How do you get a small protein to hold on to a surface that is mostly charged and polar? This site offers arginines and lysines, several acids, some exposed backbone and only a little hydrocarbon. Water already serves the polar groups well, so a binder has to replace it with something at least as good.

Our target is a Gordonibacter response regulator containing a CheY-like receiver domain and an HTH DNA-binding domain, though the sequence here may cover just one domain.

Target: MTPAPDAVDARCCALAETCGLTPRECDVLRLLARGRSRLRIGIELGIADDTVKTHVKHLYRKAGVASKQHLLDRLETMPDSLSA

Starting minibinder, 75 residues: MPERYRNISFREFLRRYFKVAREDFPDNIRYAASAPSRREARRKIRRYLRNFRRDFRNDVRWELRDIARRRRAAQ

The predicted pose of the binder on its target:
């Protein structure tokens, strides 16, 4: 039995759809939203730090943000349920 | 097992962690400084620092668990 989708995941899905994120950019977004550093993201996804930096750069550009804190604030404006 | 071959020392983990933090710090401060008031800017800075402390503590806990796991597997 699976609990209801959590608010963080719903917001990430909404932002990914709004901004046209690739699947990998969405993976990075989910980990950033849960407080992972760029270093930890690379470890968890099994990719080099330079690759993570590229995904973060593209994610920020698509989301119109310049920093992790800016991204997290924008994420808070997204719907926190699957059928907003 | 992919994570068995990630064998950086705890000191190197910390060095890389703070390197990343140093790279990210200016953009987060610039964002906070763009707030409409000094009170809002201070609140954003406090939130950033609180989140950084929480995330650092969690990352250190996970890394120490990985180190212990590797040591047990080597015996």
């Amino acid at each position: 039995m699976t609990p209801a989708p959590d608010a963080v995941d719903a917001r990430c899905c909404a932002l990914a759809e709004t901004c046209g994120l690739t699947p990998r950019e969405c993976d990075v977004l989910r980990l950033l939203a849960r407080g992972r550093s760029r270093l930890r993201i690379g470890i968890e996804l099994g990719i080099a730090d330079d690759t993570v930096k590229t995904h973060v750069k593209h994610l920020y550009r698509k989301a119109g943000v310049a920093s992790k804190q800016h991204l997290l604030d924008r994420l808070e404006t997204m719907p926190d349920s699957l059928s907003a | 097992m992919p994570e068995r071959y990630r064998n950086i020392s705890f000191r190197e983990f910390l060095r890389r962690y703070f390197k990343v933090a140093r790279e990210d710090f200016p953009d987060n401060i610039r964002y906070a400084a763009s707030a409409p008031s000094r009170r809002e800017a201070r609140r954003k800075i406090r939130r950033y620092l609180r989140n950084f402390r929480r995330d650092f503590r969690n990352d250190v806990r996970w890394e120490l668990r990985d180190i212990a796991r590797r040591r047990r597997a080597a015996q």

All the structures and binding effects we discuss are computed, and none is measured.

At the start, the binder's first helix runs past target R38 and L39 and on to target S67, Q69, H70 and D73. Its second helix returns from target D73 toward target R40. We compare each variant with the baseline, meaning the best design so far, and mutations are always in the binder.

## Variant 1

We begin with Y31->R, E63->I and D66->E. Binder Y31 lies against target Q69, H70 and D73, hydrogen bonding to the last. Binder E63 grazes target R40, with which binder D66 forms a salt bridge.

The combination is expected to reduce affinity sharply, so we keep the starting design. No reliable bound structure emerges. Losing the aromatic ring is a plausible cause, but we cannot separate it from the other changes.

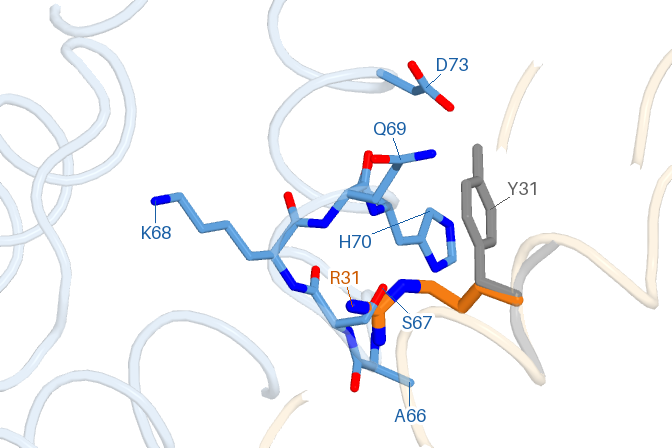
Y31->R, laid onto the earlier pose, with the old side chain gray, the new one orange and target residues including Q69, H70 and D73 blue. Dashes in these pictures mark polar contacts in a single prediction; some don't hold up in repeat predictions, and the text doesn't count them.

## Variant 2

Next come N28->Y, Y48->T and D55->H. Binder N28 hydrogen bonds to the backbone of target Q69, a residue that binder Y48 only brushes. Binder D55 rests on target G35 and pairs with target K68.

Affinity is expected to fall, and the baseline stands. The new tyrosine lies on target S67 and K68 without the backbone bond, while the threonine still brushes target Q69. The histidine trades the salt bridge for a hydrogen bond, and binder K44 loses its bridge to target D73. Together, these weaker polar pairings may explain the decline.

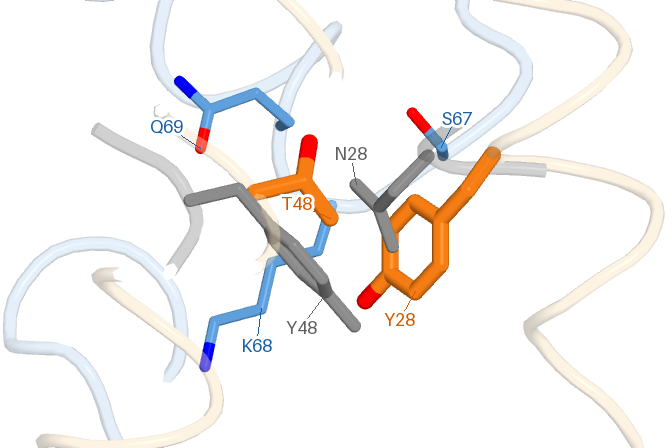
N28->Y and Y48->T beside target S67, K68 and Q69.

## Variant 3

Now take N28->D alone, which puts a charge on the side chain that bonds to the backbone of target Q69.

This is expected to enhance affinity, and it becomes our baseline. The aspartate keeps that bond, settles against target S67 and hydrogen bonds to it too. Notice that a target helix begins here. Its first turn exposes backbone NH groups, which probably suit a small, negatively charged acceptor.

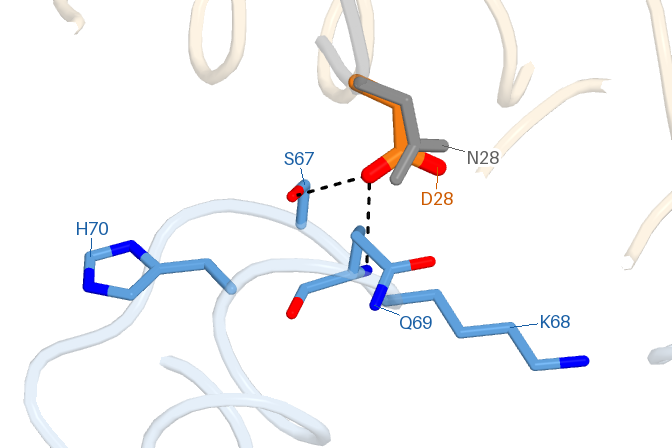
N28->D with target S67, K68, Q69 and H70.

## Variant 4

Y31->K and W62->Y change the rings that lie, respectively, on target Q69, H70 and D73 and on target R36 and R40.

We expect a large reduction in affinity, and neither mutation is kept. The binder cannot be placed with confidence. Lysine might seem a natural partner for target D73, but it lacks a flat packing face, and tyrosine offers less surface than tryptophan. Either loss could matter.

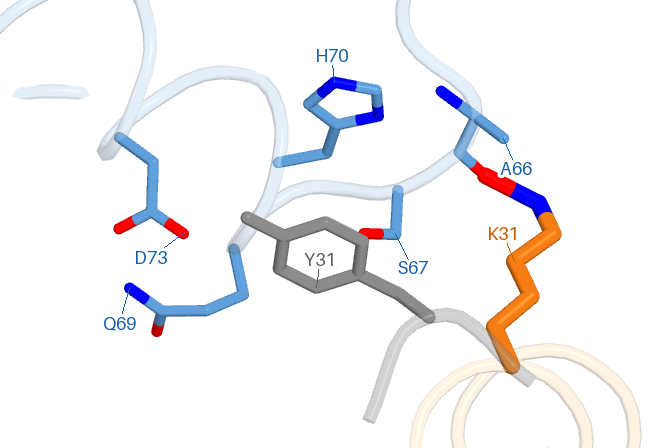
Y31->K near target Q69, H70 and D73.

## Variant 5

With D28->L, we replace the aspartate that bonds to target S67 and the backbone of target Q69.

This single mutation is expected to reduce affinity greatly, so the aspartate stays. There is no dependable complex to inspect. Leucine has a similar branched shape but cannot accept hydrogen bonds, which suggests that this spot needs polar chemistry.

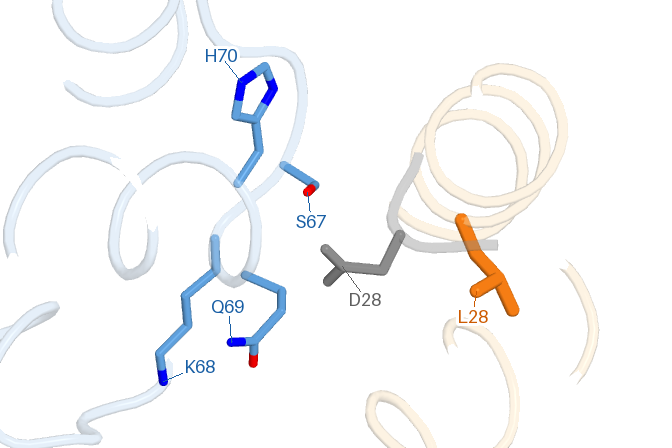
D28->L beside target S67, K68, Q69 and H70.

## Variant 6

Here we combine E23->H, D28->A, Y31->W and E63->D. Binder E23 bridges to target R38 and K53. Binder D28 and Y31 hold the target stretch from S67 to D73, and binder E63 skims target R40.

Expected affinity drops steeply, and we discard the set. The binding geometry is left uncertain. Removing the acceptor at binder position 28 fits what we saw with leucine, although the other mutations may contribute.

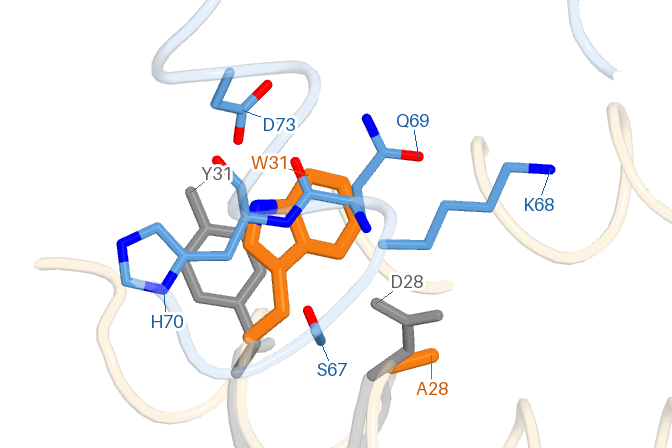
Y31->W and D28->A, laid onto the earlier pose, near target S67, Q69, H70 and D73.

## Variant 7

E3->Y takes us to the binder's N-terminal loop, where the glutamate has no lasting contact with the target.

Affinity is expected to stay about the same, and so the baseline stays too. The tyrosine also finds no steady partner, which probably explains the indifference.

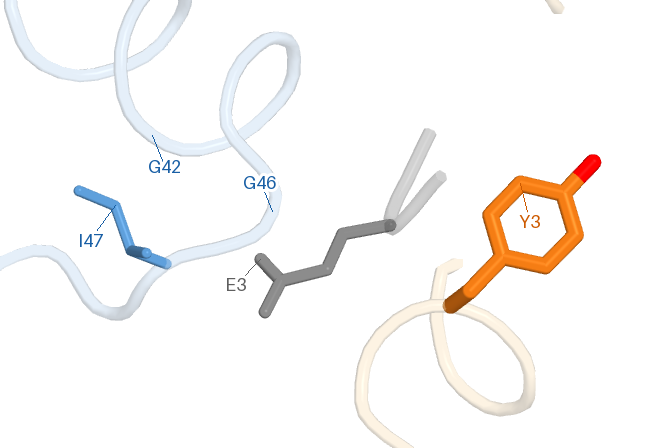
E3->Y with target G42, G46 and I47.

## Variant 8

What about F13->D? This phenylalanine, in the binder's first helix, rests on target L39.

The mutation is expected to reduce affinity severely and is dropped. The aspartate still sits against target L39, while binder D66 loses its salt bridge to target R40. Pressing a carboxylate against hydrocarbon probably costs hydration and gives little back.

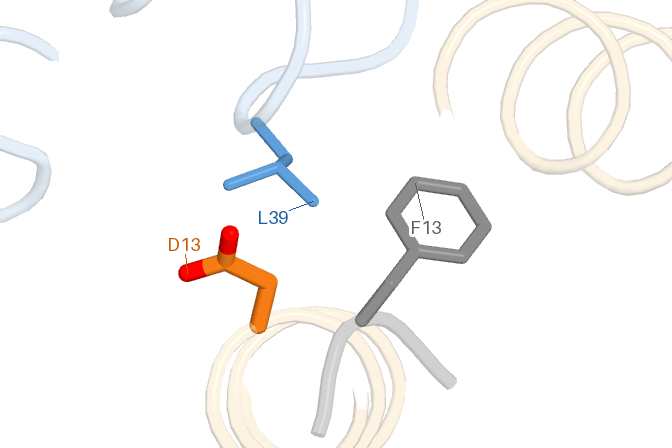
F13->D beside target L39.

## Variant 9

We return to the loop's unengaged glutamate with E3->M.

No real change in affinity is expected, and we keep the baseline. Methionine just reaches target G46, apparently too lightly to matter.

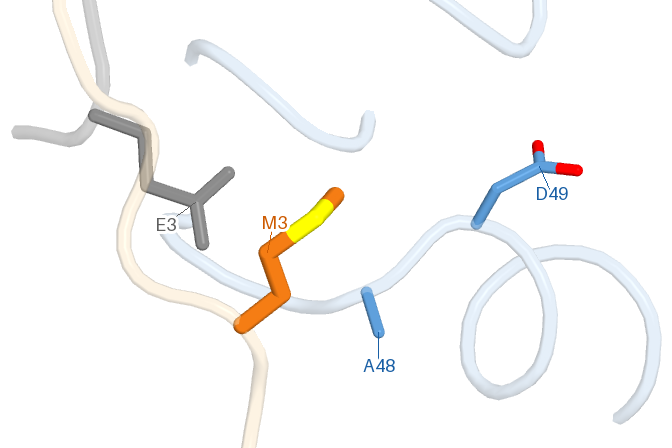
E3->M near target A48 and D49, with the old binder laid onto the new pose.

## Variant 10

E3->F puts a phenyl ring in place of that same free glutamate.

Predicted affinity again holds level, so the glutamate remains. The ring only grazes target G46. Hydrophobic bulk seems to earn nothing where it has so little to lie against.

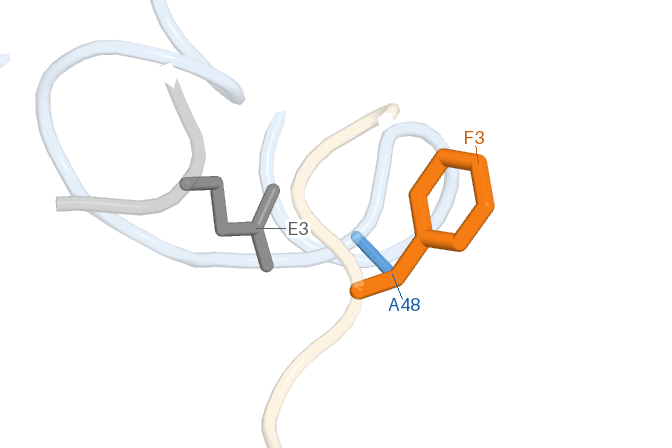
E3->F near target A48, with the old binder laid onto the new pose.

## Variant 11

Now consider R4->E and E63->A. Binder R4 has no stable partner on the target, and binder E63 is at the fringe of target R40.

Together they are expected to enhance affinity, and both enter the baseline. The new glutamate hydrogen bonds to the backbone of target D49, while the alanine makes no steady contact. Binder P2 now lies on target G46 and I47, and binder Y5 on target G42. Docking the loop may outweigh the salt bridges lost from binder D55 to target K68 and from binder D66 to target R40, though neither mutation is tested alone.

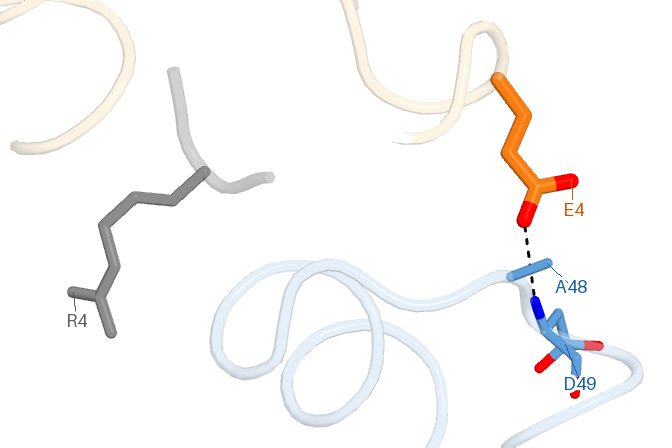
R4->E near target A48 and D49, with the old binder laid onto the new pose.

## Variant 12

This variant carries P2->M, E4->Y and R47->E. Binder P2 covers target G46, I47 and A48, binder E4 bonds to the backbone of target D49, and binder R47 pairs with target D73.

The expected effect is reduced affinity, so we move on without them. Methionine retains only target G46, tyrosine loses the backbone bond, and the new glutamate puts negative charge near target D73. A looser loop and repulsion could both contribute, despite added packing between binder D28 and target S67.

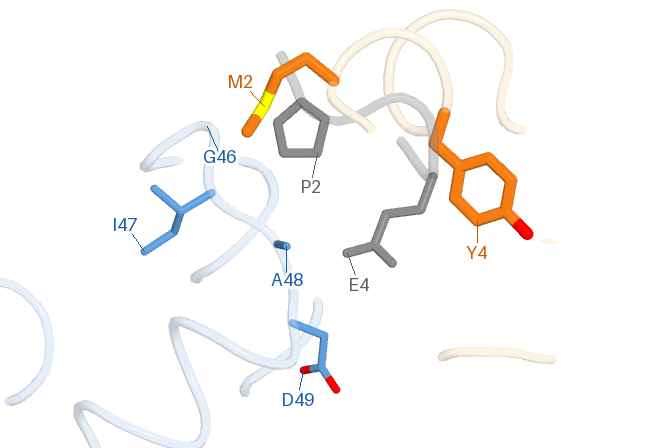
P2->M and E4->Y along target G46, I47, A48 and D49.

## Variant 13

Next are K19->A, D24->E and Y48->T. Of the old residues, only binder D24 steadily engages the target, through a salt bridge to its R38.

This set is expected to enhance affinity, and we carry it forward. The longer acid keeps the bridge, the alanine stays clear, and the threonine brushes target Q69. Binder E23 is no longer close to the like charge of target D49, but binder K44 loses its bridge to target D73. Eased repulsion may help, though the contacts do not clearly explain the gain.

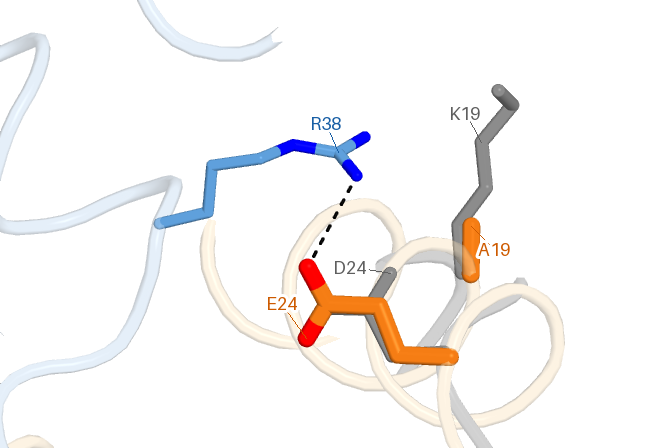
D24->E and K19->A with target R38.

## Variant 14

Now we have P2->N, R16->Y and Y31->W. The proline sits on target G46 and I47, the arginine on target L39, and the tyrosine on target Q69, H70 and D73.

We expect this to reduce affinity, and the baseline holds. Asparagine lets go of the target, while the new tyrosine stays on target L39. Tryptophan preserves the packing but not the hydrogen bond to target D73. Binder F13 also slips off target I43, so several small losses may be adding up.

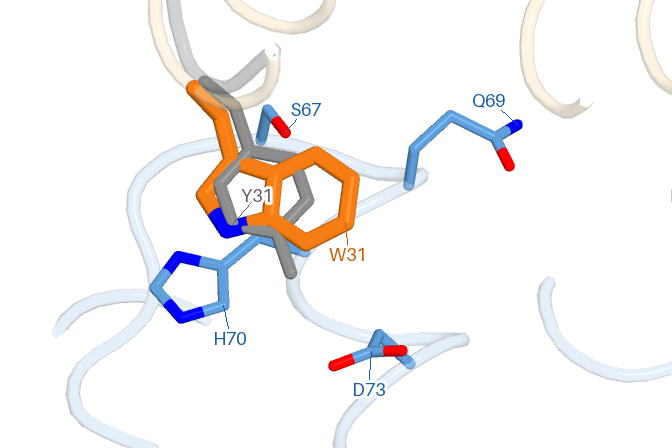
Y31->W beside target S67, Q69, H70 and D73.

## Variant 15

Y31->W appears again, this time with R47->K. Both old residues touch target Q69 and make polar contacts with target D73.

Expected affinity is essentially unchanged, and neither mutation is adopted. Tryptophan covers target Q69, H70 and D73, and lysine pairs with target E76 instead. This suggests that a ring at binder position 31 can manage without the hydrogen bond, and it shifts suspicion for the previous loss toward the other mutations.

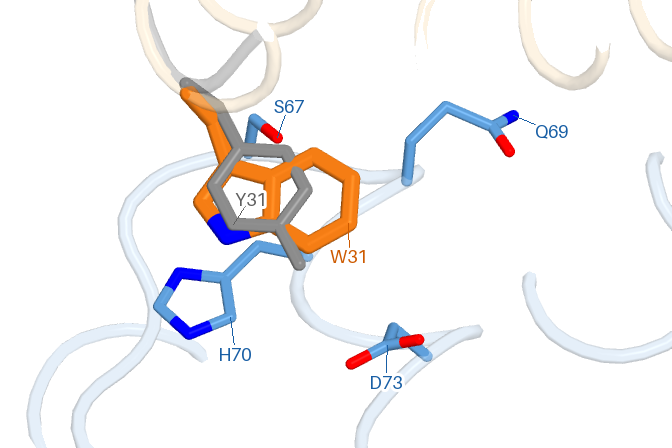
Y31->W with target S67, Q69, H70 and D73.

## Variant 16

Here the mutations are V20->D, Y31->N, D66->W and R70->N. Binder V20 leans on target R38, binder Y31 covers target Q69, H70 and D73, and binder D66 and R70 skim target I43.

The group is expected to reduce affinity and is set aside. The aspartate gains a bridge to target R38 but approaches the negative target D49. The asparagine at position 31 hardly reaches target S67 and H70, and the one at 70 has no steady contact. The new tryptophan lies on target I43, while binder F13 leaves that residue and binder W62 leaves target E44. Lost aromatic packing and repulsion plausibly outweigh the gains.

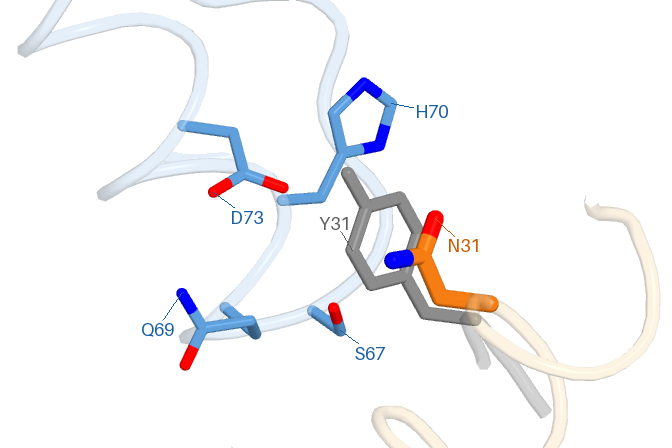
Y31->N near target S67, Q69, H70 and D73.

## Variant 17

R47->A trims an arginine that lies along target Q69 and forms a salt bridge with target D73.

We expect about the same affinity, and the baseline is retained. Alanine scarcely touches target Q69, but binder K44 now pairs with target D73. A neighboring positive charge can apparently stand in.

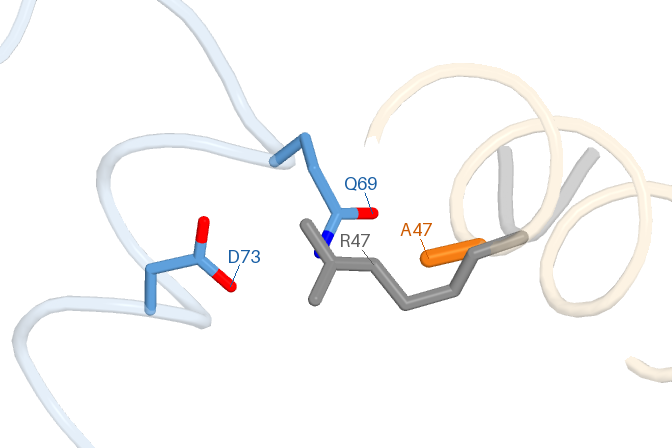
R47->A beside target Q69 and D73.

## Variant 18

R47->A now comes with I8->M, K44->R and R53->P. Binder R47 engages target Q69 and D73, binder K44 only grazes the latter, and binder I8 and R53 have no steady target contacts.

The combination is expected to enhance affinity and becomes the baseline. Methionine lightly touches target L39 and I43, the new arginine and alanine brush target Q69, and proline stays off the interface. Binder R43 takes over the bridge to target D73, although binder E40 also comes near that acid. Binder D28 gains packing on target Q69. Since R47->A alone is neutral, the gain presumably needs at least one companion, but we cannot say which.

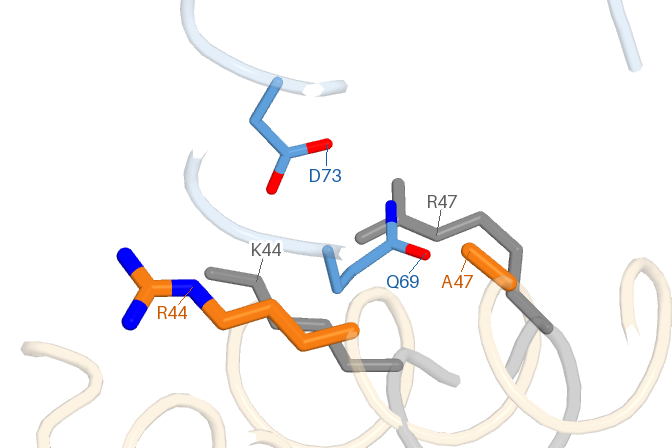
R47->A and K44->R with target Q69 and D73.

## Variant 19

P2->N and R16->Y return as a pair. The proline lies across target G46, I47 and A48, and the arginine rests on target L39.

They are expected to reduce affinity, so both are left out. Asparagine only skims the proline's former partners. Tyrosine stays on target L39, but binder F13 again loses target I43. Weaker packing probably outweighs the contacts that binder D59 gains with target S37 and R40, though either mutation could be responsible.

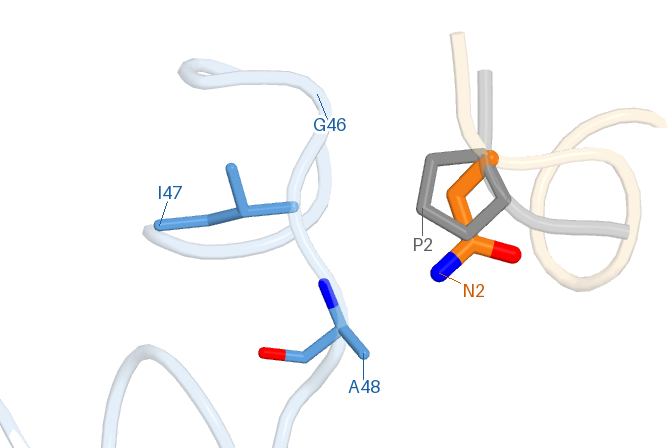
P2->N beside target G46, I47 and A48.

## What the predictions favor

The best design overall is variant 18, whose predicted affinity is far above that of the start. It carries R4->E, I8->M, K19->A, D24->E, N28->D, K44->R, R47->A, Y48->T, R53->P and E63->A, and its interface is modelled with confidence.

Final sequence: MPEEYRNMSFREFLRRYFAVAREEFPDDIRYAASAPSRREARRRIRATLRNFPRDFRNDVRWALRDIARRRRAAQ

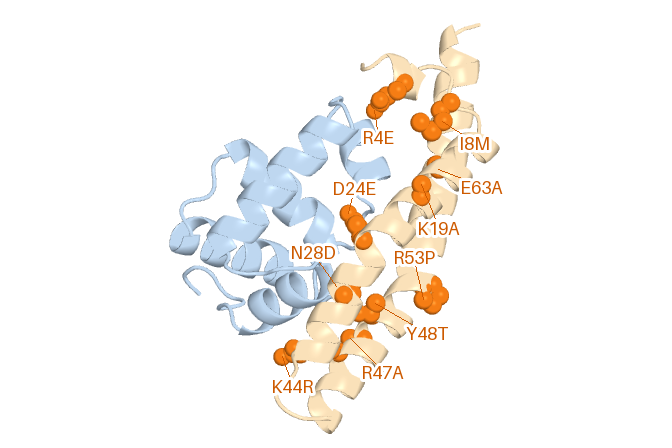
The whole final complex, with the target pale blue, the binder pale orange and side chains that differ from the start as orange spheres.

So what does this target want? The clearest evidence comes from single mutations. The predictions favor aspartate at binder position 28, accepting hydrogen bonds from target S67 and the backbone of target K68 and Q69. At binder position 13, they favor phenylalanine over a charge, against target L39 and I43.

Combined mutations point to an aromatic ring at binder position 31, across target Q69, H70 and D73. They also favor a loop docked along target G46 to D49, with binder P2 packing, E4 bonding to backbone and Y5 doing both. Around these, the final model places binder acids E23 and E24 at target R38, and binder D59 and W62 at target R40, though none is tested alone. A positive partner for target D73 can apparently come from several binder positions, and binder position 3 matters little.

The predictions argue against a nonpolar or bulky residue at binder position 28, an acid at 13 and loss of the ring at 31. More tentatively, they discourage loosening the loop or adding acids at binder positions 20 and 47, where they face the target's own negative charges.